# Side-chain edits in a minibinder against spider mite Vps25

The target is vacuolar protein-sorting-associated protein 25 (Vps25) from Tetranychidae.

Target sequence: MPDPVLSDYWQYNFPPFFTIQPNLETRKAQLEAWSSLILNHCKNNRIFKIDLKKALTEPPFQNASISRGLTLDGLITIFENMKEKGVADWSDKNKSSVFIYWNTPEAWANLIYHWVYNVGYINNVCTLYEIVSGDETVKEPFHGLDYEVLKKSLQVLEKQGKATIISLDDNGGVKFLG

Starting binder sequence: MTEEEEEFEGKLFARMVKYAKKKKKDGKQTKKEVKKPVEKIIKLIKKFGKYVDKLDDKFEDALDKGDFDKALELLE

Here is the predicted structure of the unmutated complex.
Amino acid sequence: MPDPVLSDYWQYNFPPFFTIQPNLETRKAQLEAWSSLILNHCKNNRIFKIDLKKALTEPPFQNASISRGLTLDGLITIFENMKEKGVADWSDKNKSSVFIYWNTPEAWANLIYHWVYNVGYINNVCTLYEIVSGDETVKEPFHGLDYEVLKKSLQVLEKQGKATIISLDDNGGVKFLG
Amino acid sequence: MTEEEEEFEGKLFARMVKYAKKKKKDGKQTKKEVKKPVEKIIKLIKKFGKYVDKLDDKFEDALDKGDFDKALELLE
């Protein structure tokens, strides 16, 4: 069942949307639409990372109703543009998967720090599990956050002097600072 | 898909981008205002192989003005 957000994009059922356009003005508009579409799709479905090969066979990157789909090169072009805008990042050197930052690691870091401050856990050690999977965070926007994105977000806080990372391994812990 | 088919679709895309930008500049809702033209352009794409050699100045002028009904009529 297609994501309802796709109906907000007139481009999605327009067949040439799935072919990277040679005209630079058209391509700019095309890439802006793909970036917006991908960010909203991932936000609504809480997708933090996309595997490129799997993506080529699935909505929104393949649209069976019009028999169109992005090529691998086209998808890489889209994600490179998103990376340049700071809303995506490659997970590895082979570009096999990509992180999608519909909230950036910095935005996640701010949400996590705000929660820690409000519940009174400053100067306490929290486990990574407690932050994204624990019972106290079930209603927080970062509940269920991808562990790789969580680690990046905690590193942002450590660089800001707002946290000391004890370990990012399986039993990982972080001490938040006031 | 042939090079000629890609060129045709690209011309349509360029015109739709221009059309959508104009509707947004005029303060109109681009989502609602572009839905009907997209449906008509899909019909143009389906007729493509029959008319690729007959893309003329009148057809392109209709696309430039955003008159997609006239563009479809010229292909009939």
């Amino acid at each position: 069942m297609p994501d309802p957000v796709l109906s907000d994009y007139w481009q999605y059922n327009f067949p040439p949307f799935f072919t990277i356009q040679p005209n630079l003005e058209t391509r700019k508009a095309q890439l802006e639409a793909w970036s917006s579409l991908i960010l909203n799709h991932c936000k609504n479905n809480r997708i933090f990372k996309i595997d490129l090969k799997k993506a080529l066979t699935e909505p929104p990157f393949q649209n069976a109703s019009i028999s169109r789909g992005l090529t691998l090169d086209g998808l890489i072009t889209i994600f490179e543009n998103m990376k340049e805008k700071g809303v995506a990042d490659w997970s590895d050197k082979n570009k096999s998967s990509v992180f999608i930052y519909w909230n950036t690691p910095e935005a996640w870091a701010n949400l996590i720090y705000h929660w820690v401050y409000n519940v009174g856990y400053i100067n306490n050690v929290c486990t990574l599990y407690e932050i994204v999977s624990g019972d106290e965070t079930v209603k927080e926007p970062f509940h269920g956050l991808d562990y790789e994105v969580l680690k990046k977000s905690l590193q942002v806080l450590e660089k800001q002097g707002k946290a000391t990372i004890i370990s990012l391994d399986d039993n990982g812990g972080v001490k938040f600072l006031g | 898909m042939t090079e000629e088919e890609e060129e045709f679709e690209g011309k349509l895309f360029a015109r739709m981008v221009k059309y959508a930008k104009k509707k947004k500049k005029d303060g109109k809702q681009t989502k609602k205002e572009v839905k009907k033209p997209v449906e008509k352009i899909i019909k143009l794409i389906k007729k493509f192989g029959k008319y690729v050699d007959k893309l003329d100045d009148k057809f392109e002028d209709a696309l430039d003005k955003g008159d997609f009904d006239k563009a479809l009529e010229l292909l009939e």

All structures and binding outcomes here are computational predictions, and none has been measured.

## The surface around target Phe14 and Pro16

The first mutant carries Phe13Tyr, in the binder's first helix, where Phe13 rests against target Phe14, Pro16, Phe17, Gln21, Thr26 and Gln30. In a word, the predicted effect is neutral. Tyr13 meets the same residues, suggesting that the shared ring does the work. The parent sequence, meaning the best design so far, is unchanged.

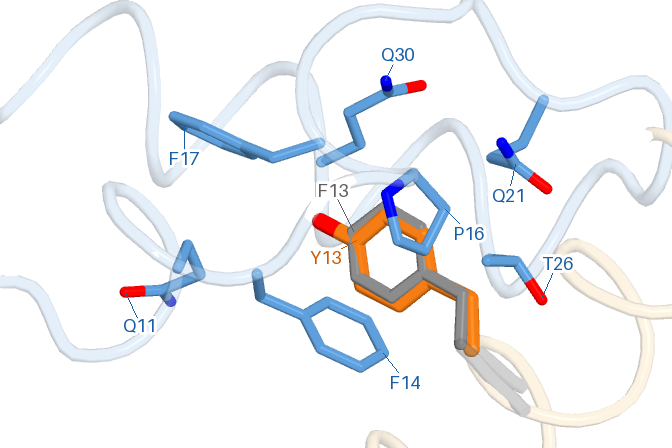
Phe13Tyr among target Phe14, Pro16, Phe17, Gln21, Thr26 and Gln30, with the old side chain gray, the new one orange and target residues blue. These views use one predicted model apiece and draw its polar contacts as dashes; some don't hold up in repeat predictions, and the text doesn't count them.

The next mutant combines Phe13Tyr with Gly66Leu, at a binder loop position with no stable target contact. The pair is a predicted gain for binding and enters the parent sequence. Tyr13 keeps the ring's partners, Leu66 stays off the target, and binder Ala20 loosens from target Trp10. Since Phe13Tyr alone is neutral, Gly66Leu is the likely source, although the contacts do not explain how.

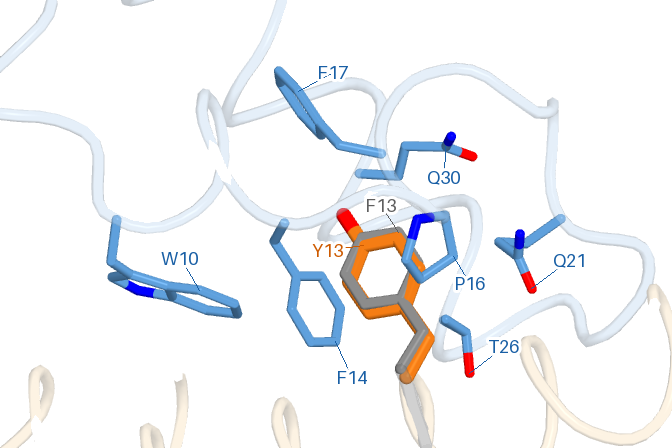
Phe13Tyr with target Trp10, Phe14, Pro16 and Phe17.

Tyr13Phe restores the original ring, while Ile42Gly removes a second-helix side chain that lies against target Pro15. With these edits included, the binder is expected to underperform the parent sequence. Phe13 retains the contacts of Tyr13, but Gly42 loses Pro15. Binder Ala20 and Val38 gain target Trp10 and Phe14, respectively, and the salt bridge from binder Lys21 to target Glu25 disappears. The two rings are equivalent in the first mutant, so glycine is the likelier cause, as it both removes packing and tends to destabilize helices.

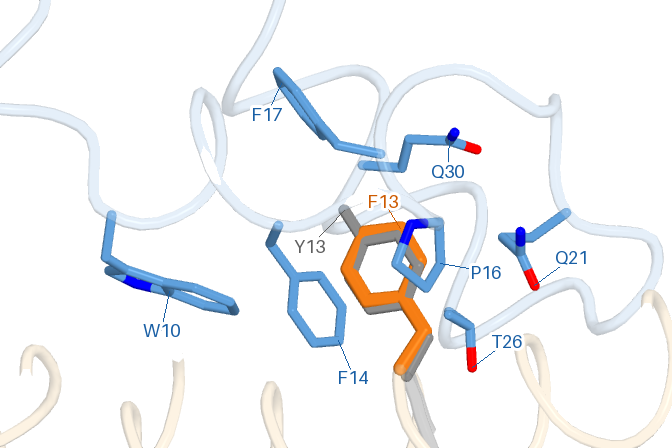
Tyr13Phe beside target Phe14, Pro16, Phe17 and Gln21.

Tyr13Leu replaces the ring, and Ile41Met alters a second-helix contact with target Phe14. The predicted call is no difference, and neither edit is kept. Leu13 gives up target Phe17 and Gln30 but reaches Trp10, while Met41 stays on Phe14. Binder Ala14, Ala20 and Ile42 also pick up target Thr26, Trp10 and Phe14, respectively. Redistributed nonpolar packing may compensate for the missing ring.

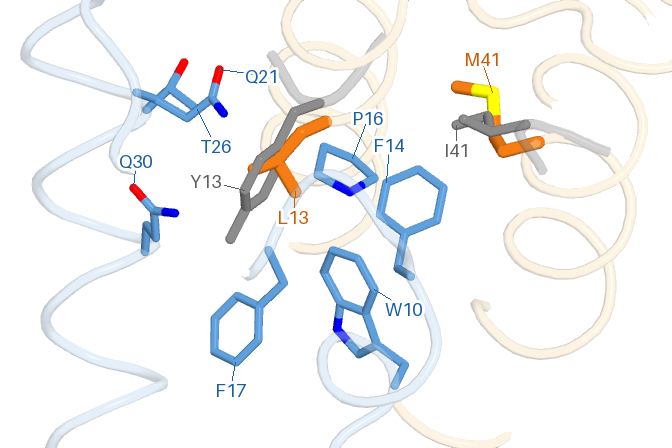
Tyr13Leu and Ile41Met with target Trp10, Phe14, Pro16 and Phe17.

## The rings of target Trp10 and Phe14

Ala20Val enlarges a first-helix residue that only grazes target Trp10. Summed up briefly, the computed outcome is neutral, and the parent sequence keeps alanine. Val20 does settle against Trp10, so there is room for it, but the added contact apparently contributes little here.

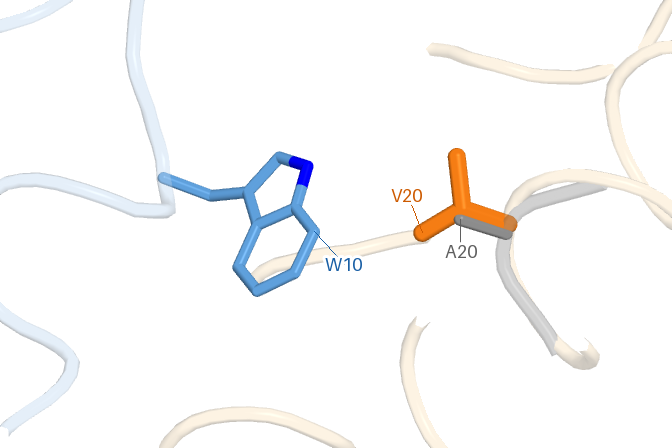
Ala20Val next to target Trp10.

Lys21Val replaces the binder's salt-bridge partner for target Glu25, and Val34Lys puts a charge at a second-helix position touching target Trp10. Together they are a predicted loss for binding and are dropped. Val21 makes no lasting contact, while Lys34 still lies on Trp10. Binder Val38 gains target Phe14, but binder Lys31 loses its salt bridge to target Asp8. Lost charge pairing and a charge beside a nonpolar surface are both plausible causes.

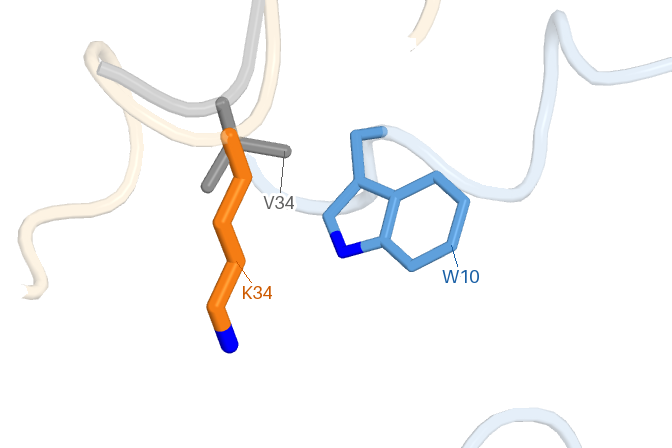
Val34Lys next to target Trp10.

Ile41Leu changes the shape of a binder side chain resting on target Phe14. With this edit in place, the binder is expected to outbind the parent sequence, so Leu41 is carried forward. It remains on Phe14, while binder Val38 now also reaches that ring and Tyr13 reaches target Trp10. Leucine branches farther from the backbone and suits helices better, which may let its neighbors seat more closely.

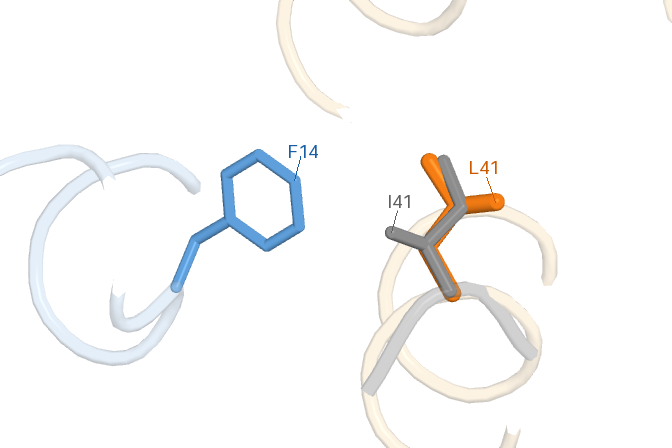
Ile41Leu against target Phe14.

## Target Arg68 and the nonpolar patch

Glu9Arg reverses the charge of a first-helix residue that touches target Pro16 and pairs with target Arg68. It comes with Val34Pro, at a contact with target Trp10. The computed call is far worse, and both are discarded. No reliable bound structure emerges. Arg9 could repel Arg68, and proline could disrupt the second helix, but their effects cannot be separated.

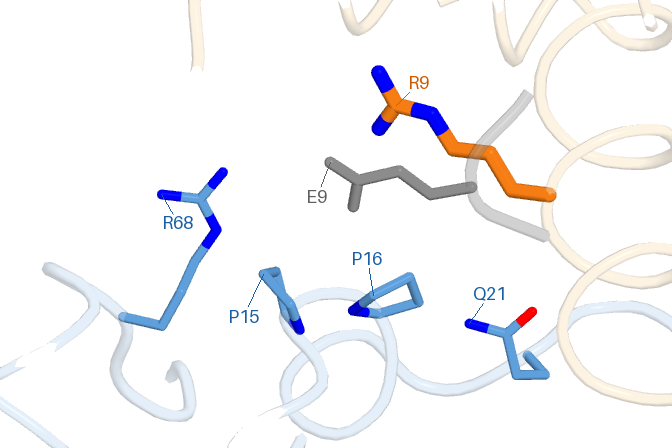
Glu9Arg near target Pro15, Pro16, Gln21 and Arg68.

Val34Ile lengthens the binder's valine on target Trp10. The predicted effect is best described as neutral, and Val34 stays. Ile34 touches the same ring, suggesting that valine already provides the useful nonpolar surface.

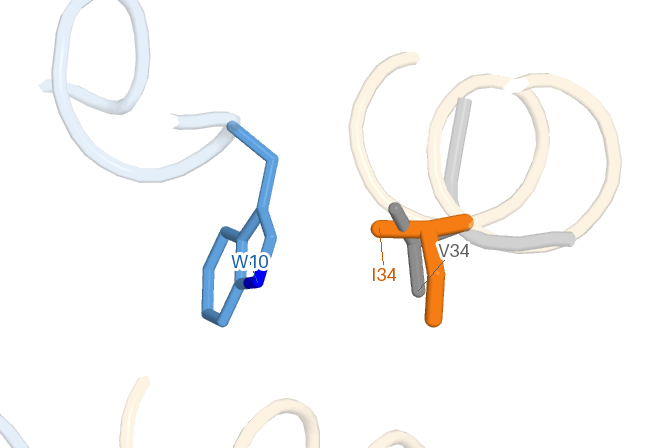
Val34Ile beside target Trp10.

Met16Val shortens a first-helix residue spanning target Trp10 and Phe14. Ile42Leu reshapes a binder residue that now only brushes target Asn13, Phe14 and Pro15. The pair is a large predicted loss for binding and is not adopted. Val16 keeps both partners, Leu42 engages Phe14 and Pro15, and binder Glu6 reaches target Thr19, while Tyr13 loses Trp10. These contacts hardly explain so large a drop. Valine may fill the space less well than methionine, but neither edit is tested alone.

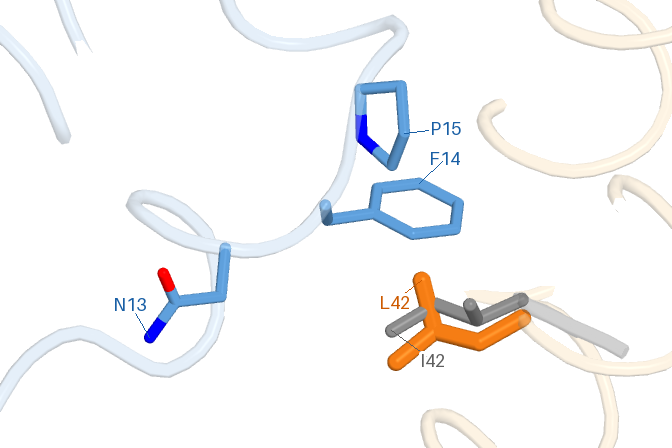
Ile42Leu near target Asn13, Phe14 and Pro15.

## Binder position 13 and its surroundings

Tyr13Gln replaces the binder ring that contacts target Trp10, Phe14, Pro16, Phe17, Gln21, Thr26 and Gln30. As long as this edit is included, the binder is expected to fall far below the parent sequence, which keeps tyrosine. The model finds no dependable binding arrangement. Since phenylalanine and, in its paired mutant, leucine are tolerated, the site probably requires hydrophobic bulk that a polar amide cannot supply.

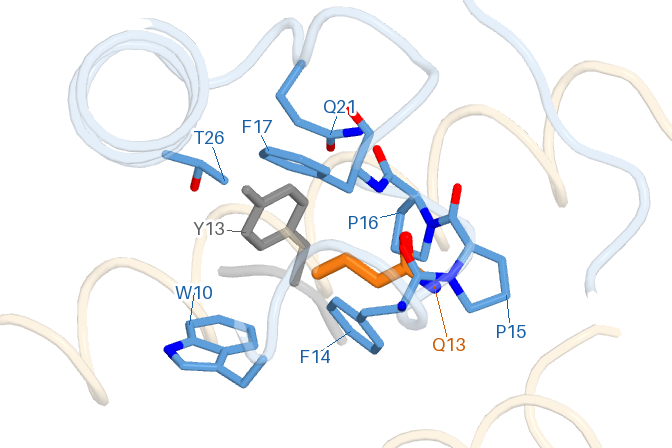
Tyr13Gln overlaid on the parent sequence's pose, with target Trp10, Phe14, Pro16 and Phe17.

Tyr13Phe removes the hydroxyl from that ring, and Val38Ile enlarges a second-helix residue touching target Trp10 and Phe14. The modelled call is no difference, leaving the parent sequence as it is. Both new side chains keep their predecessors' partners, consistent with tolerance for similar nonpolar shapes.

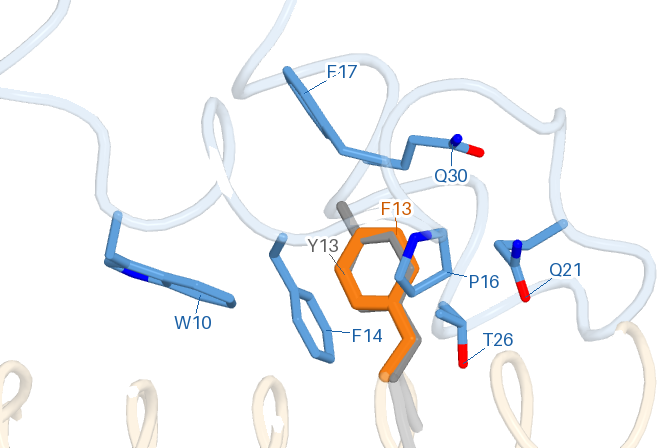
Tyr13Phe among target Trp10, Phe14, Pro16 and Phe17.

Tyr13Ser swaps the same ring for a small polar group, while Ala20Ile adds bulk where the binder lightly touches target Trp10. In short, predicted binding is far worse, and neither edit is retained. The complex cannot be modelled with confidence. Loss of hydrophobic bulk at position 13 would fit the glutamine result, although crowding by Ile20 cannot be excluded.

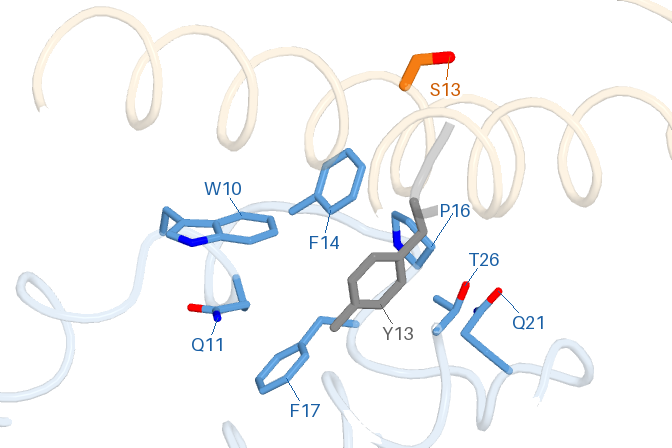
Tyr13Ser overlaid on the parent sequence's pose, with target Trp10, Phe14, Pro16 and Phe17.

## The binder's N-terminus and the Trp10 contacts

Met1Tyr changes the binder's first residue, which skims target Arg68, and Val38Thr adds polarity against target Trp10 and Phe14. The combination is a predicted loss for binding and is set aside. Tyr1 lies against Arg68, Thr38 keeps both rings, and binder Glu6 gains target Thr19. Burying a hydroxyl against aromatic side chains may be costly, but Tyr1 could also contribute.

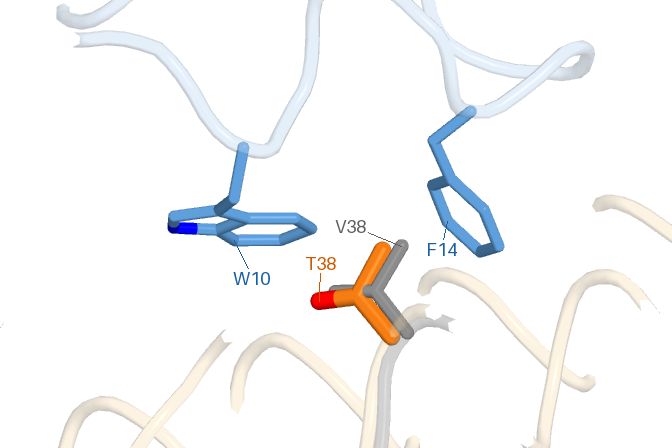
Val38Thr beside target Trp10 and Phe14.

Ala20Val again enlarges the binder residue grazing target Trp10, now with Asp53Glu, at a second-helix position without steady target contact. With both included, the binder is expected to outbind the parent sequence, and both are kept. Val20 rests on Trp10, Glu53 stays off the target, and binder Met1 engages target Arg68. Binder Tyr13 and Val38 lose target Trp10 and Phe14, respectively. Ala20Val alone is neutral in an earlier background, so the gain may reflect glutamate's greater helix preference, a better fit alongside Leu41, or both.

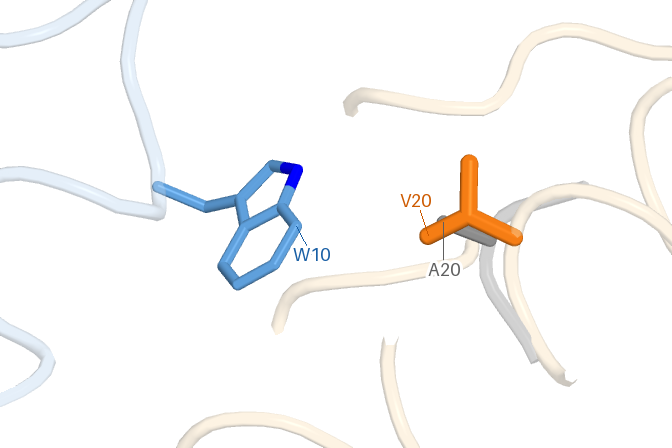
Ala20Val against target Trp10.

## What the target favors

This mutant is the best design overall. It carries Phe13Tyr, Ala20Val, Ile41Leu, Asp53Glu and Gly66Leu, has a confidently modelled interface, and is predicted to bind far better than the starting binder.

Final binder sequence: MTEEEEEFEGKLYARMVKYVKKKKKDGKQTKKEVKKPVEKLIKLIKKFGKYVEKLDDKFEDALDKLDFDKALELLE

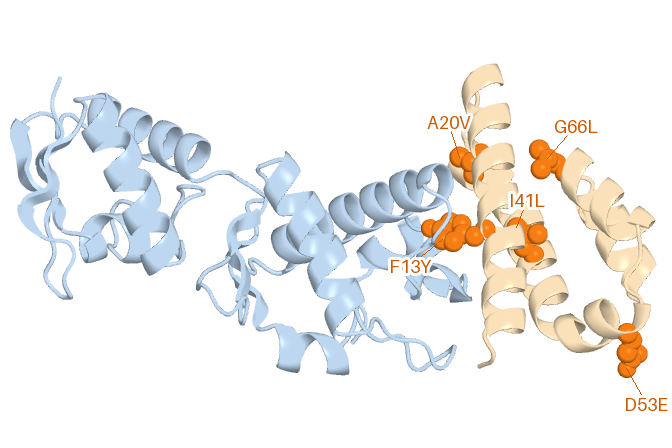
The whole final complex, with the target pale blue, the binder pale orange and side chains that differ from the start as orange spheres.

The predictions favor a nonpolar core contributed by both binder helices. Position 13 needs a large hydrophobic side chain over target Phe14, Pro16 and Phe17, with tyrosine and phenylalanine equivalent and leucine tolerated alongside Met41. Binder Met16, Val20, Val34 and Val38 cover target Trp10, and isoleucine appears acceptable at 34 and 38. Leucine is preferred at 41, against target Phe14, while binder Ile45 covers Phe14 and Pro15.

Around this core, the favored design pairs binder Glu9, Lys21 and Lys31 with target Arg68, Glu25 and Asp8, respectively, though no mutant isolates these salt bridges. Leu66 and Glu53 accompany predicted gains without steady target contact, so positions outside the interface also merit attention.

The clearest thing to avoid is a polar replacement for the ring at position 13. On the evidence of paired edits only, the predictions also argue for keeping Glu9, Met16, Lys21 and Ile42, and against placing charge or polarity at 34 and 38, or proline or glycine within the second helix.